Student: A glutamate in one of the target's loops meets a salt bridge and several hydrogen bonds at once. The target is the DUF3253 domain-containing protein from Coraliomargarita sinensis: MGMGDRQNIRASILKLLQARQENATICPSEAARDVFDRSEWSARMTLVRDVAAGMASEGQIEFCQKGEAVDPATVRGPVRLRLK

The starting antibody Fv, with heavy (HC) and light (LC) chains each numbered sequentially, is: VH: DVQLQESGPSLVKPSQTLSLTCSVTGDLVSKQRWSWIRKFPGNRLEYMGYVNSKGKTLYNPSLKSRISITRDTSKNQYYLDLNSVTTEDTATYYCANLQKFYWGQGTLVTVSA VL: DIVLTQSPATLSVTPGNSVSLSCRASQSVSVGLHWYQQKSHESPRLLIKYAILRASGIPSRFSGSGSGTDFTLSINSVETEDFGMYFCQQGFSKLYTFGGGTKLEIK

Co-folded model of the target and the binder:
Amino acid sequence: MGMGDRQNIRASILKLLQARQENATICPSEAARDVFDRSEWSARMTLVRDVAAGMASEGQIEFCQKGEAVDPATVRGPVRLRLK
Amino acid sequence: DVQLQESGPSLVKPSQTLSLTCSVTGDLVSKQRWSWIRKFPGNRLEYMGYVNSKGKTLYNPSLKSRISITRDTSKNQYYLDLNSVTTEDTATYYCANLQKFYWGQGTLVTVSA
Amino acid sequence: DIVLTQSPATLSVTPGNSVSLSCRASQSVSVGLHWYQQKSHESPRLLIKYAILRASGIPSRFSGSGSGTDFTLSINSVETEDFGMYFCQQGFSKLYTFGGGTKLEIK
């Protein structure tokens, strides 16, 4: 997958988060479904999470579970994304 | 549909406080981050600051001692106060939400004796 | 402050030709870069959000590219209604900033 997919994922995550109320969260699968077709989005979840982790390392977003910020490198289980 | 409308005086004297109101319809001032931007003669845009959903503010450091942004969630309005104005504060002032990309129509404020 | 430098300051073009406008950020803004058009006596009109996403109602002749520090707005086959000011704006940091603008004028 080229740089185009990664850039589309970044733009989607920011678009989705900024369309919500301030401090709202999204599931990473929302970005996957926004960028990729119905038949392929679930196969792209690792790429989406990887892009989101990069955005978190840049300080643009954070991963959270149950309202608390978590480290994407060590966290287990479902996560949400929010603007930092 | 979301609409933002600036209101206030078009003429302010030097050393006075410039006070503007932004009236918001179609979205809630209590739930979003709301900004003020100004455009100087010569087409330079300056971000002035925001008030967010928790009532916290962030101000451009160039204006920090002179600027206040407040809100009244019961009226669904937010406000700009800019103290001690000079002729260099003459500009078109916009209220905006730059996360959802809503802009008011702008209001020209002239600072003149 | 994240400084956005737009070039050229003025771009003269004959209608029908294509142009590219540059915006460079003093530090990475990822894809948090937006493009606006502003005509005299009007509010800024959003053209492109998040570097690449065309806003609703914007003609397909407008496109955006770039990430990090270097961004481009392209206008394919410029039309007479496209003349005016173009600004980039970063929404990456909480203290938003604008570029100095590019004036697109008829040659």
């Amino acid at each position: 997958m080229g740089m185009g997919d990664r850039q589309n994922i970044r733009a989607s995550i920011l678009k989705l988060l900024q369309a919500r109320q301030e401090n709202a969260t999204i599931c990473p699968s929302e970005a996957a479904r926004d960028v990729f077709d119905r038949s392929e989005w679930s196969a792209r979840m690792t790429l989406v999470r990887d892009v989101a982790a990069g955005m978190a390392s840049e300080g643009q977003i954070e991963f959270c579970q149950k309202g608390e910020a978590v480290d994407p490198a060590t966290v287990r289980g479902p996560v949400r994304l929010r603007l930092k | 549909d979301v609409q933002l409308q600036e209101s206030g005086p078009s003429l302010v004297k030097p050393s006075q406080t410039l006070s503007l109101t932004c009236s918001v319809t179609g979205d809630l001032v209590s739930k979003q981050r709301w900004s003020w931007i100004r455009k100087f003669p010569g087409n330079r845009l300056e971000y002035m600051g925001y008030v967010n959903s928790k009532g916290k503010t962030l101000y451009n450091p160039s204006l920090k001692s002179r600027i206040s942004i407040t809100r009244d969630t019961s009226k669904n309005q937010y406000y700009l106060d800019l103290n001690s104005v000079t002729t260099e504060d003459t500009a078109t002032y916009y209220c905006a939400n730059l996360q959802k990309f809503y802009w008011g129509q702008g209001t020209l404020v002239t600072v003149s004796a | 402050d994240i400084v956005l430098t737009q070039s050229p300051a003025t771009l003269s073009v004959t209608p029908g030709n294509s142009v590219s406008l540059s915006c460079r950020a003093s530090q990475s803004v990822s894809v948090g870069l937006h493009w606006y058009q502003q005509k005299s006596h009007e509010s800024p009109r959003l053209l492109i959000k998040y570097a690449i996403l065309r806003a609703s109602g914007i003609p397909s002749r407008f496109s955006g590219s770039g990430s990090g520090t270097d961004f481009t707005l392209s206008i394919n086959s410029v039309e007479t209604e496209d003349f005016g000011m173009y600004f980039c704006q970063q929404g990456f940091s909480k203290l938003y900033t604008f570029g100095g603008g590019t004036k697109l004028e008829i040659k």

How do they meet?

Tutor: All structures and interface effects here are computed, not measured. That glutamate is target Glu22, held by HC Lys31, Arg33 and Ser53. The LC covers the target helix from Gln7 to Gln18 and reaches target Gln60. Each mutant is compared with the reference, the best design so far.

Student: What does HC K31H/HC R33Y/LC Y50M do?

Tutor: The modelled interface deteriorates sharply, with no reliable pose. Tyrosine cannot reproduce HC Arg33's salt bridge, and methionine lacks the hydroxyl that LC Tyr50 offers target Gln18. HC Lys31's packing on target Gln21 is also at stake, so blame cannot be assigned.

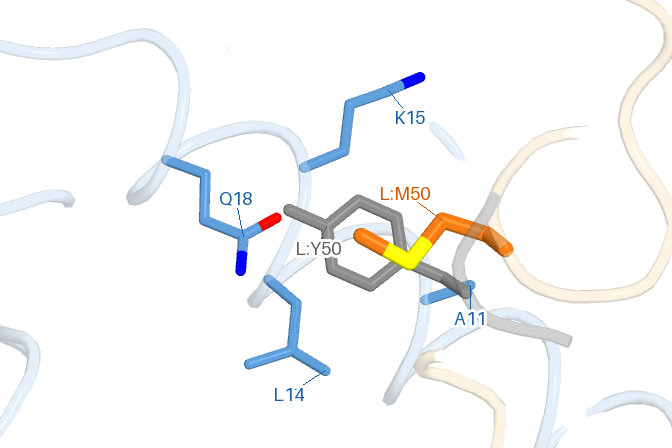
LC Y50M beside target Ala11, Leu14, Lys15 and Gln18, with the old side chain gray, the new orange and target residues blue. Throughout, dashed lines are the polar contacts of just the one model drawn; the discussion ignores those that don't recur across predictions.

Student: And LC I52Y/F92R?

Tutor: A large predicted loss, and the placement becomes uncertain. In the reference, LC Ile52 rests on target Gln7 and Asn8, and LC Phe92 on Gln60. Extra bulk at one spot or charge at the other could be responsible.

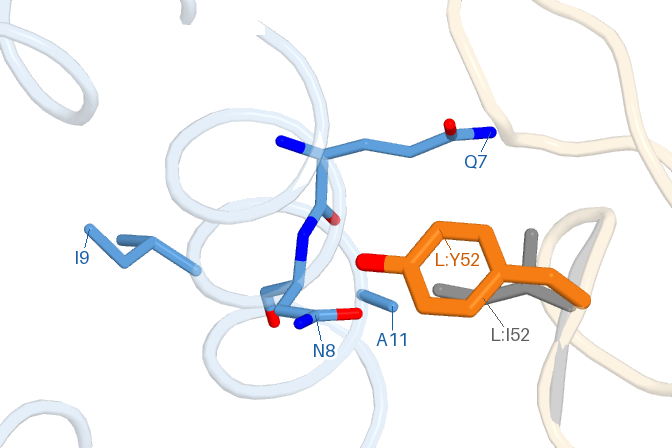
LC I52Y, overlaid on the reference pose, near target Gln7, Asn8, Ile9 and Ala11.

Student: How about HC K100S/LC I52T?

Tutor: The modelled interface is much poorer, without a dependable pose. HC Lys100 lies against target Ala19 and hydrogen-bonds to its backbone, which serine is probably too short to do. Threonine also makes LC 52 smaller and more polar.

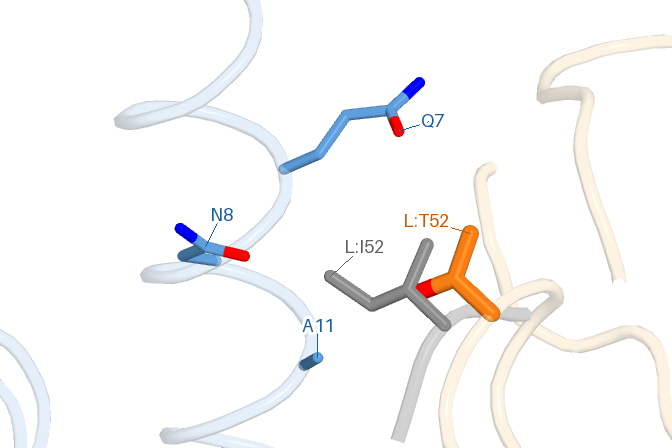
LC I52T near target Gln7, Asn8 and Ala11.

Student: What about HC R33T alone?

Tutor: That swap brings a large predicted loss and leaves the pose unresolved. Short, neutral threonine cannot form a salt bridge with target Glu22, suggesting that arginine's charge and reach help anchor the antibody.

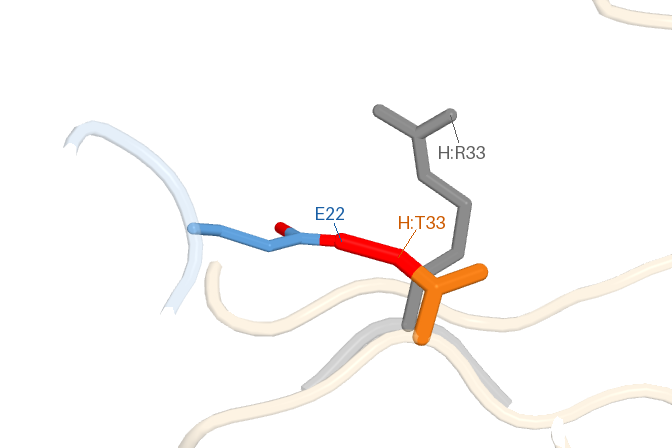
HC R33T beside target Glu22.

Student: And LC V29L/V31S?

Tutor: The modelled interface is about as good as before. Either residue at LC 29 only grazes target Gln60. LC Ser31 trades valine's packing on target Gln7 and Arg10 for glancing contacts, and LC Tyr50 loses its Ala11 contact and Gln18 hydrogen bond. HC Arg33 gains packing on Glu22, perhaps compensating. The reference stays.

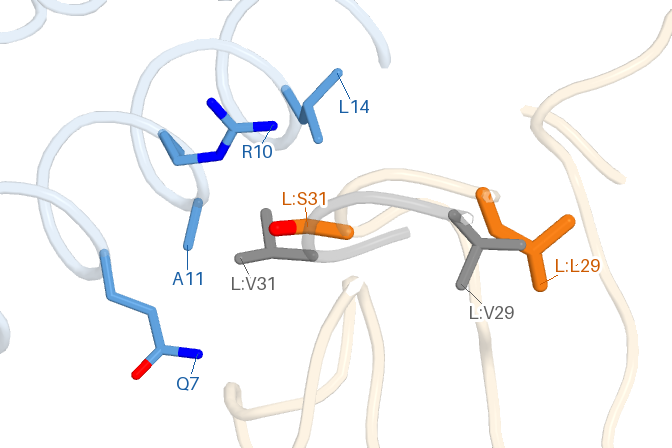
LC V29L/V31S with target Gln7, Arg10, Ala11 and Leu14.

Student: What happens with HC S53R?

Tutor: The modelled interface deteriorates badly, and no convincing pose emerges. HC Ser53 sits against target Glu22, hydrogen-bonding through both backbone and side chain. Arginine has a complementary charge, but probably cannot fit where that small hydroxyl does.

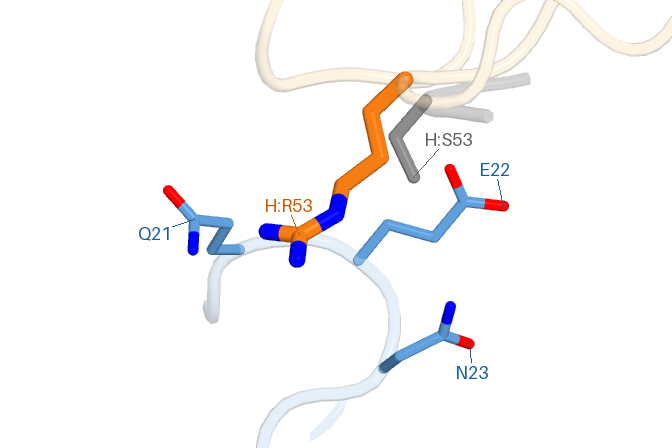
HC S53R near target Gln21, Glu22 and Asn23.

Student: And HC N52P/LC F92Y?

Tutor: Essentially no predicted change, so neither swap is kept. Proline, like asparagine, only brushes target Glu22, and tyrosine lies on target Gln60 as phenylalanine does. HC Arg33 adds packing on Glu22 without evident benefit.

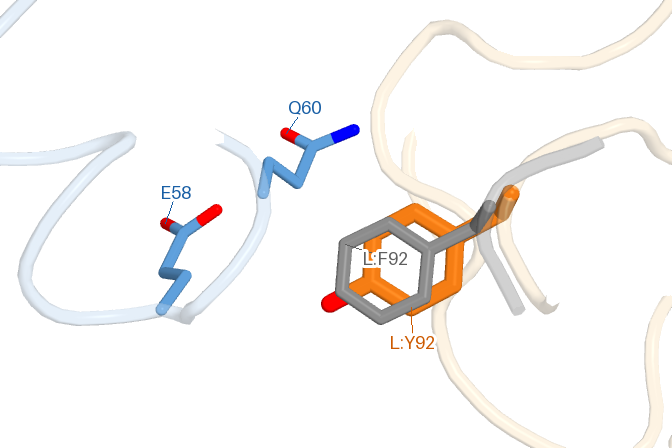
LC F92Y beside target Glu58 and Gln60.

Student: What does HC Q32I/LC S30D give?

Tutor: A predicted loss, with an uncertain pose. HC Gln32 only skims the target's Arg20 to Glu22 loop, while LC Ser30 hydrogen-bonds to target Gln60. Aspartate may disturb that bond or repel target Glu58, though the isoleucine could also matter.

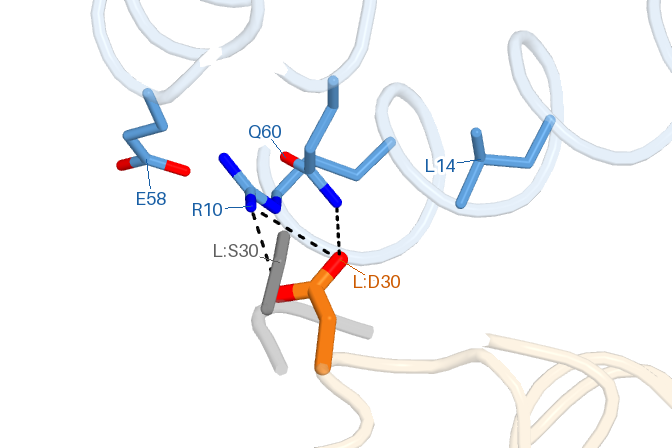
LC S30D with target Arg10, Leu14, Glu58 and Gln60.

Student: And LC V31I/Y50R/K94F?

Tutor: The modelled interface deteriorates severely and has no trustworthy pose. Arginine replaces a ring lying across target Ala11, Leu14, Lys15 and Gln18, plausibly a poor home for positive charge. Isoleucine also adds bulk by target Gln7 and Arg10, while LC Lys94 has only a marginal contact with target Lys84 to lose.

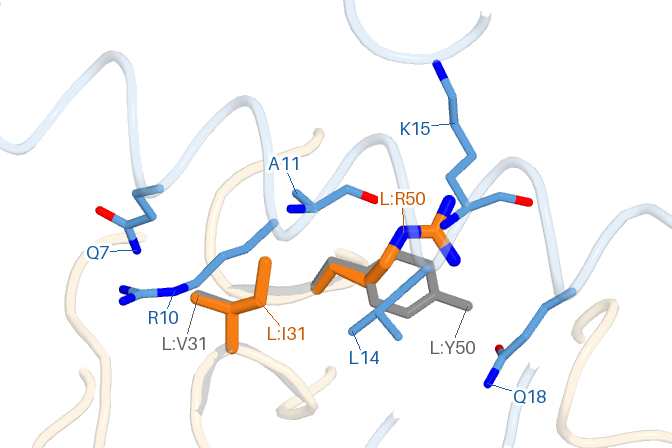
LC V31I/Y50R, overlaid on the reference pose, with target Gln7, Arg10, Ala11, Leu14, Lys15 and Gln18.

Student: How does LC V29Y/I52V fare?

Tutor: The predicted loss is large, and the pose is in doubt. Valine shortens the side chain touching target Gln7 and Asn8. LC Val29 hardly reaches the target, but a tyrosine there might distort its own loop. The contacts don't settle it.

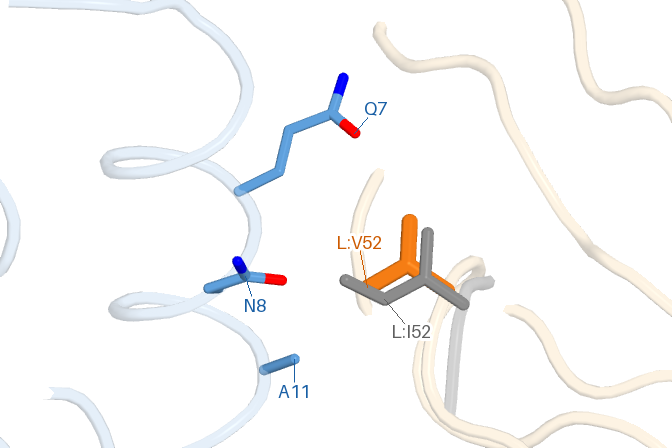
LC I52V near target Gln7, Asn8 and Ala11.

Student: And HC Q99H/LC Y50R/LC L53R?

Tutor: Another large predicted loss without a settled pose. LC Tyr50 and Leu53 both cover target Ala11 and Lys15, so two arginines may bring repulsion and poorer packing. Histidine also replaces the HC glutamine resting on target Gln18.

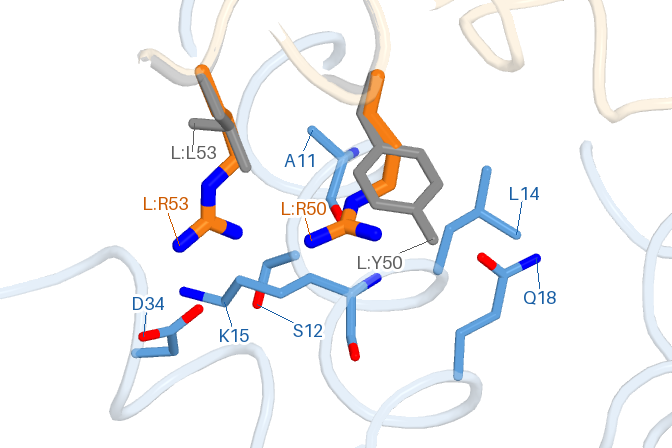
LC Y50R/L53R, overlaid on the reference pose, with target Ala11, Ser12, Leu14, Lys15, Gln18 and Asp34.

Student: What about LC G32S?

Tutor: The modelled interface improves, and this becomes the reference. Glycine makes no consistent contact, whereas serine lightly touches target Leu14 and Gln60. LC Val31 loses its packing on target Gln7. Such faint contacts explain little, but serine may fill a small gap or steady the loop.

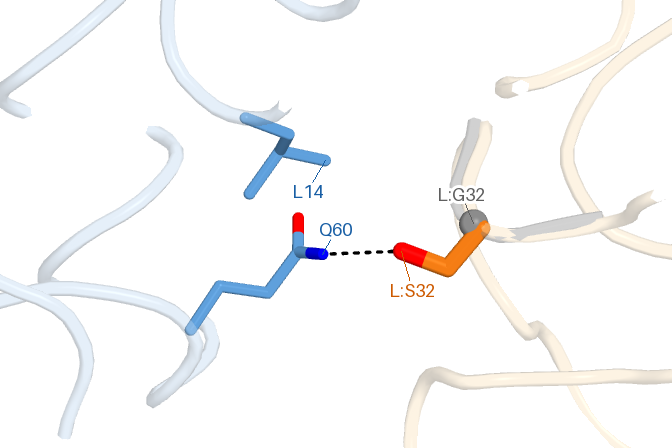
LC G32S beside target Leu14 and Gln60.

Student: And HC Q99Y/LC S93G on top of that?

Tutor: A predicted gain, so both swaps carry forward. HC Tyr99 keeps glutamine's contact with target Gln18 and extends to Leu83, a hydrophobic partner for its ring. HC Ser53 gains a hydrogen bond to target Asn23, and HC Lys100 one to the Ala19 backbone. LC 93 has no consistent contact either way, making tyrosine the likelier cause, though glycine could alter its loop.

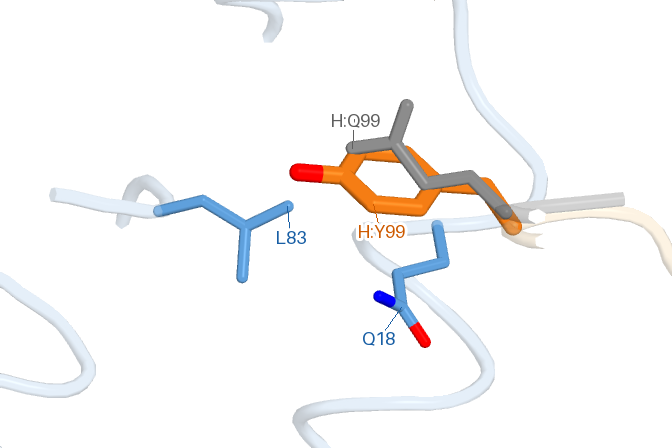
HC Q99Y with target Gln18 and Leu83.

Student: What does HC V29I/LC Y50L/LC F92Y do?

Tutor: The modelled interface improves, and all three join the reference. LC Leu50 keeps target Ala11, Leu14 and Lys15 but releases Gln18. LC Tyr92 still lies on target Gln60, and adds a backbone hydrogen bond with it and a hydrogen bond to Glu58. LC Ser67 meets target Gln7, while LC Ile52 leaves Gln7 and Asn8, and HC Lys100 loses a hydrogen bond to Ala19. HC 29 has no steady target contact. The earlier mutant carrying F92Y was neutral, so tyrosine's new bonds may depend on its surroundings.

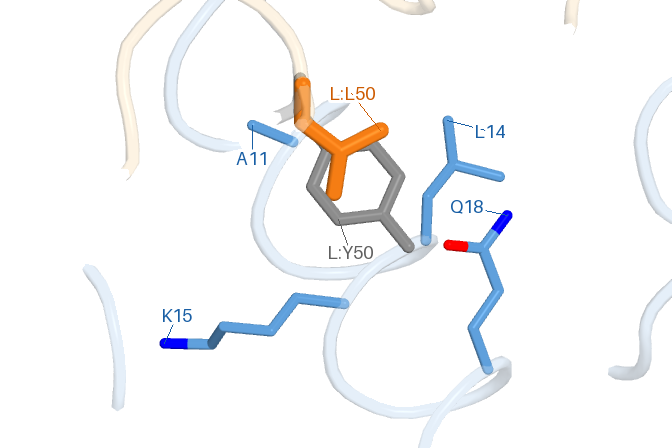
LC Y50L against target Ala11, Leu14, Lys15 and Gln18.

Student: And HC Y99S/LC V31L/LC L50F?

Tutor: The predicted loss is large, despite some new contacts. HC Ser99 stays on target Gln18 and adds a backbone hydrogen bond, but gives up Leu83. LC Leu31 covers target Gln7, Arg10 and Ala11 as valine does, and LC Phe50 reaches Gln18. LC Ser30 and Ile52 gain contacts, while HC Ser53 loses target Asn23, HC Lys100 its packing on Ala19, and LC Ser67 its Gln7 contact. The weakened HC side may outweigh the additions.

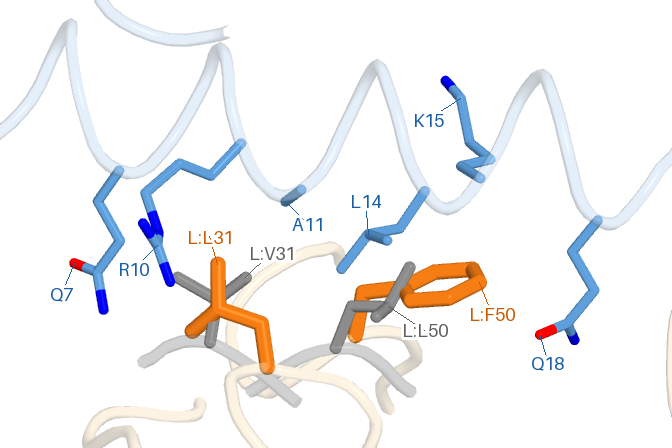
LC V31L/L50F with target Gln7, Arg10, Ala11, Leu14, Lys15 and Gln18.

Student: How about HC Y99R/LC G91A/LC Y92R?

Tutor: The modelled interface deteriorates greatly, with no credible pose. Arginines replace both the ring on target Gln18 and Leu83 and the ring at Glu58 and Gln60, probably sacrificing flat packing surfaces. LC Gly91 has no steady contact, but alanine could strain its loop.

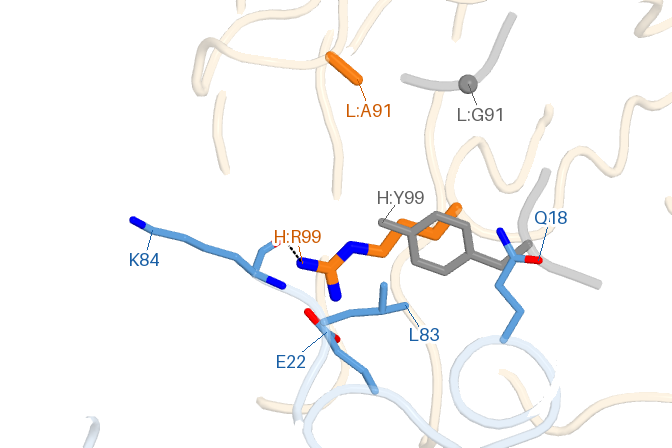
HC Y99R/LC G91A with target Gln18, Glu22, Leu83 and Lys84.

Student: And LC S32V?

Tutor: A large predicted loss, leaving the placement unclear. Serine only grazes target Leu14 and Gln60. Since glycine is tolerated and serine does better, branched valine is probably too bulky here, or misses the hydroxyl.

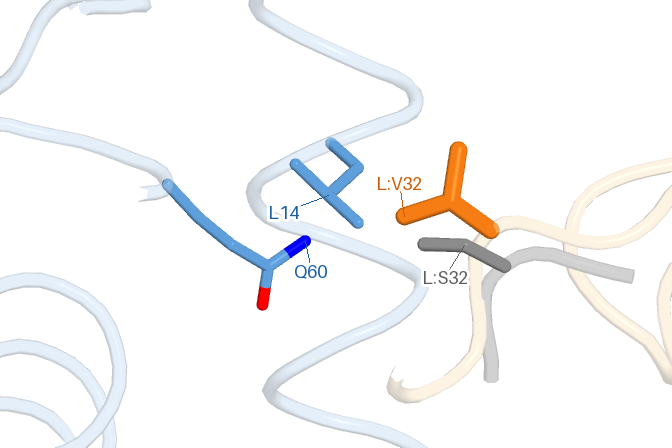
LC S32V beside target Leu14 and Gln60.

Student: Which design comes out best?

Tutor: The one with HC V29I/Q99Y and LC G32S/Y50L/F92Y/S93G. Its modelled interface is far better than the starting one and is confidently predicted. Its sequence is: VH: DVQLQESGPSLVKPSQTLSLTCSVTGDLISKQRWSWIRKFPGNRLEYMGYVNSKGKTLYNPSLKSRISITRDTSKNQYYLDLNSVTTEDTATYYCANLYKFYWGQGTLVTVSA VL: DIVLTQSPATLSVTPGNSVSLSCRASQSVSVSLHWYQQKSHESPRLLIKLAILRASGIPSRFSGSGSGTDFTLSINSVETEDFGMYFCQQGYGKLYTFGGGTKLEIK

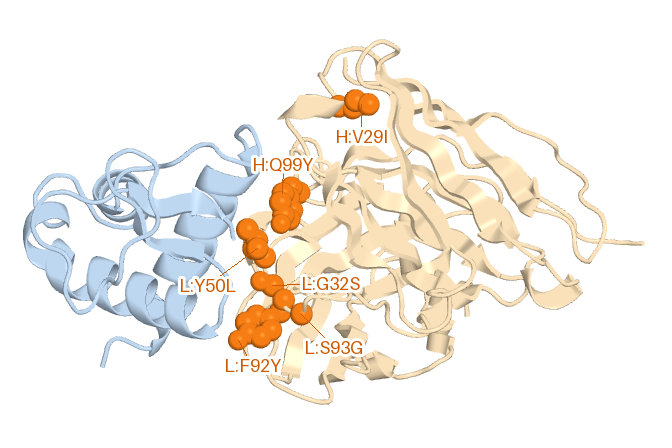
The final complex, with the target pale blue, the binder pale orange and side chains that differ from the start as orange spheres.

Student: So what does this target want from a binder?

Tutor: The predictions favor holding target Glu22 with a long positive side chain at HC 33, a small hydrogen-bonding one at HC 53, and the backbone of HC 31. They also favor serine at LC 32, near target Leu14 and Gln60. The side-chain preferences at HC 33, HC 53 and LC 32 rest on single swaps.

Combined swaps point more tentatively to tyrosine at HC 99 for target Gln18 and Leu83, tyrosine at LC 92 for Glu58 and Gln60, and lysine at HC 100 for Ala19. Along the target helix, they favor nonpolar packing from LC Val31, Leu50 and Leu53.

The predictions argue against removing HC Arg33 or crowding HC 53 and LC 32. With less certainty, they also disfavor replacing LC Ile52 or putting arginine on the packing surfaces at LC 50, LC 53, LC 92 and HC 99.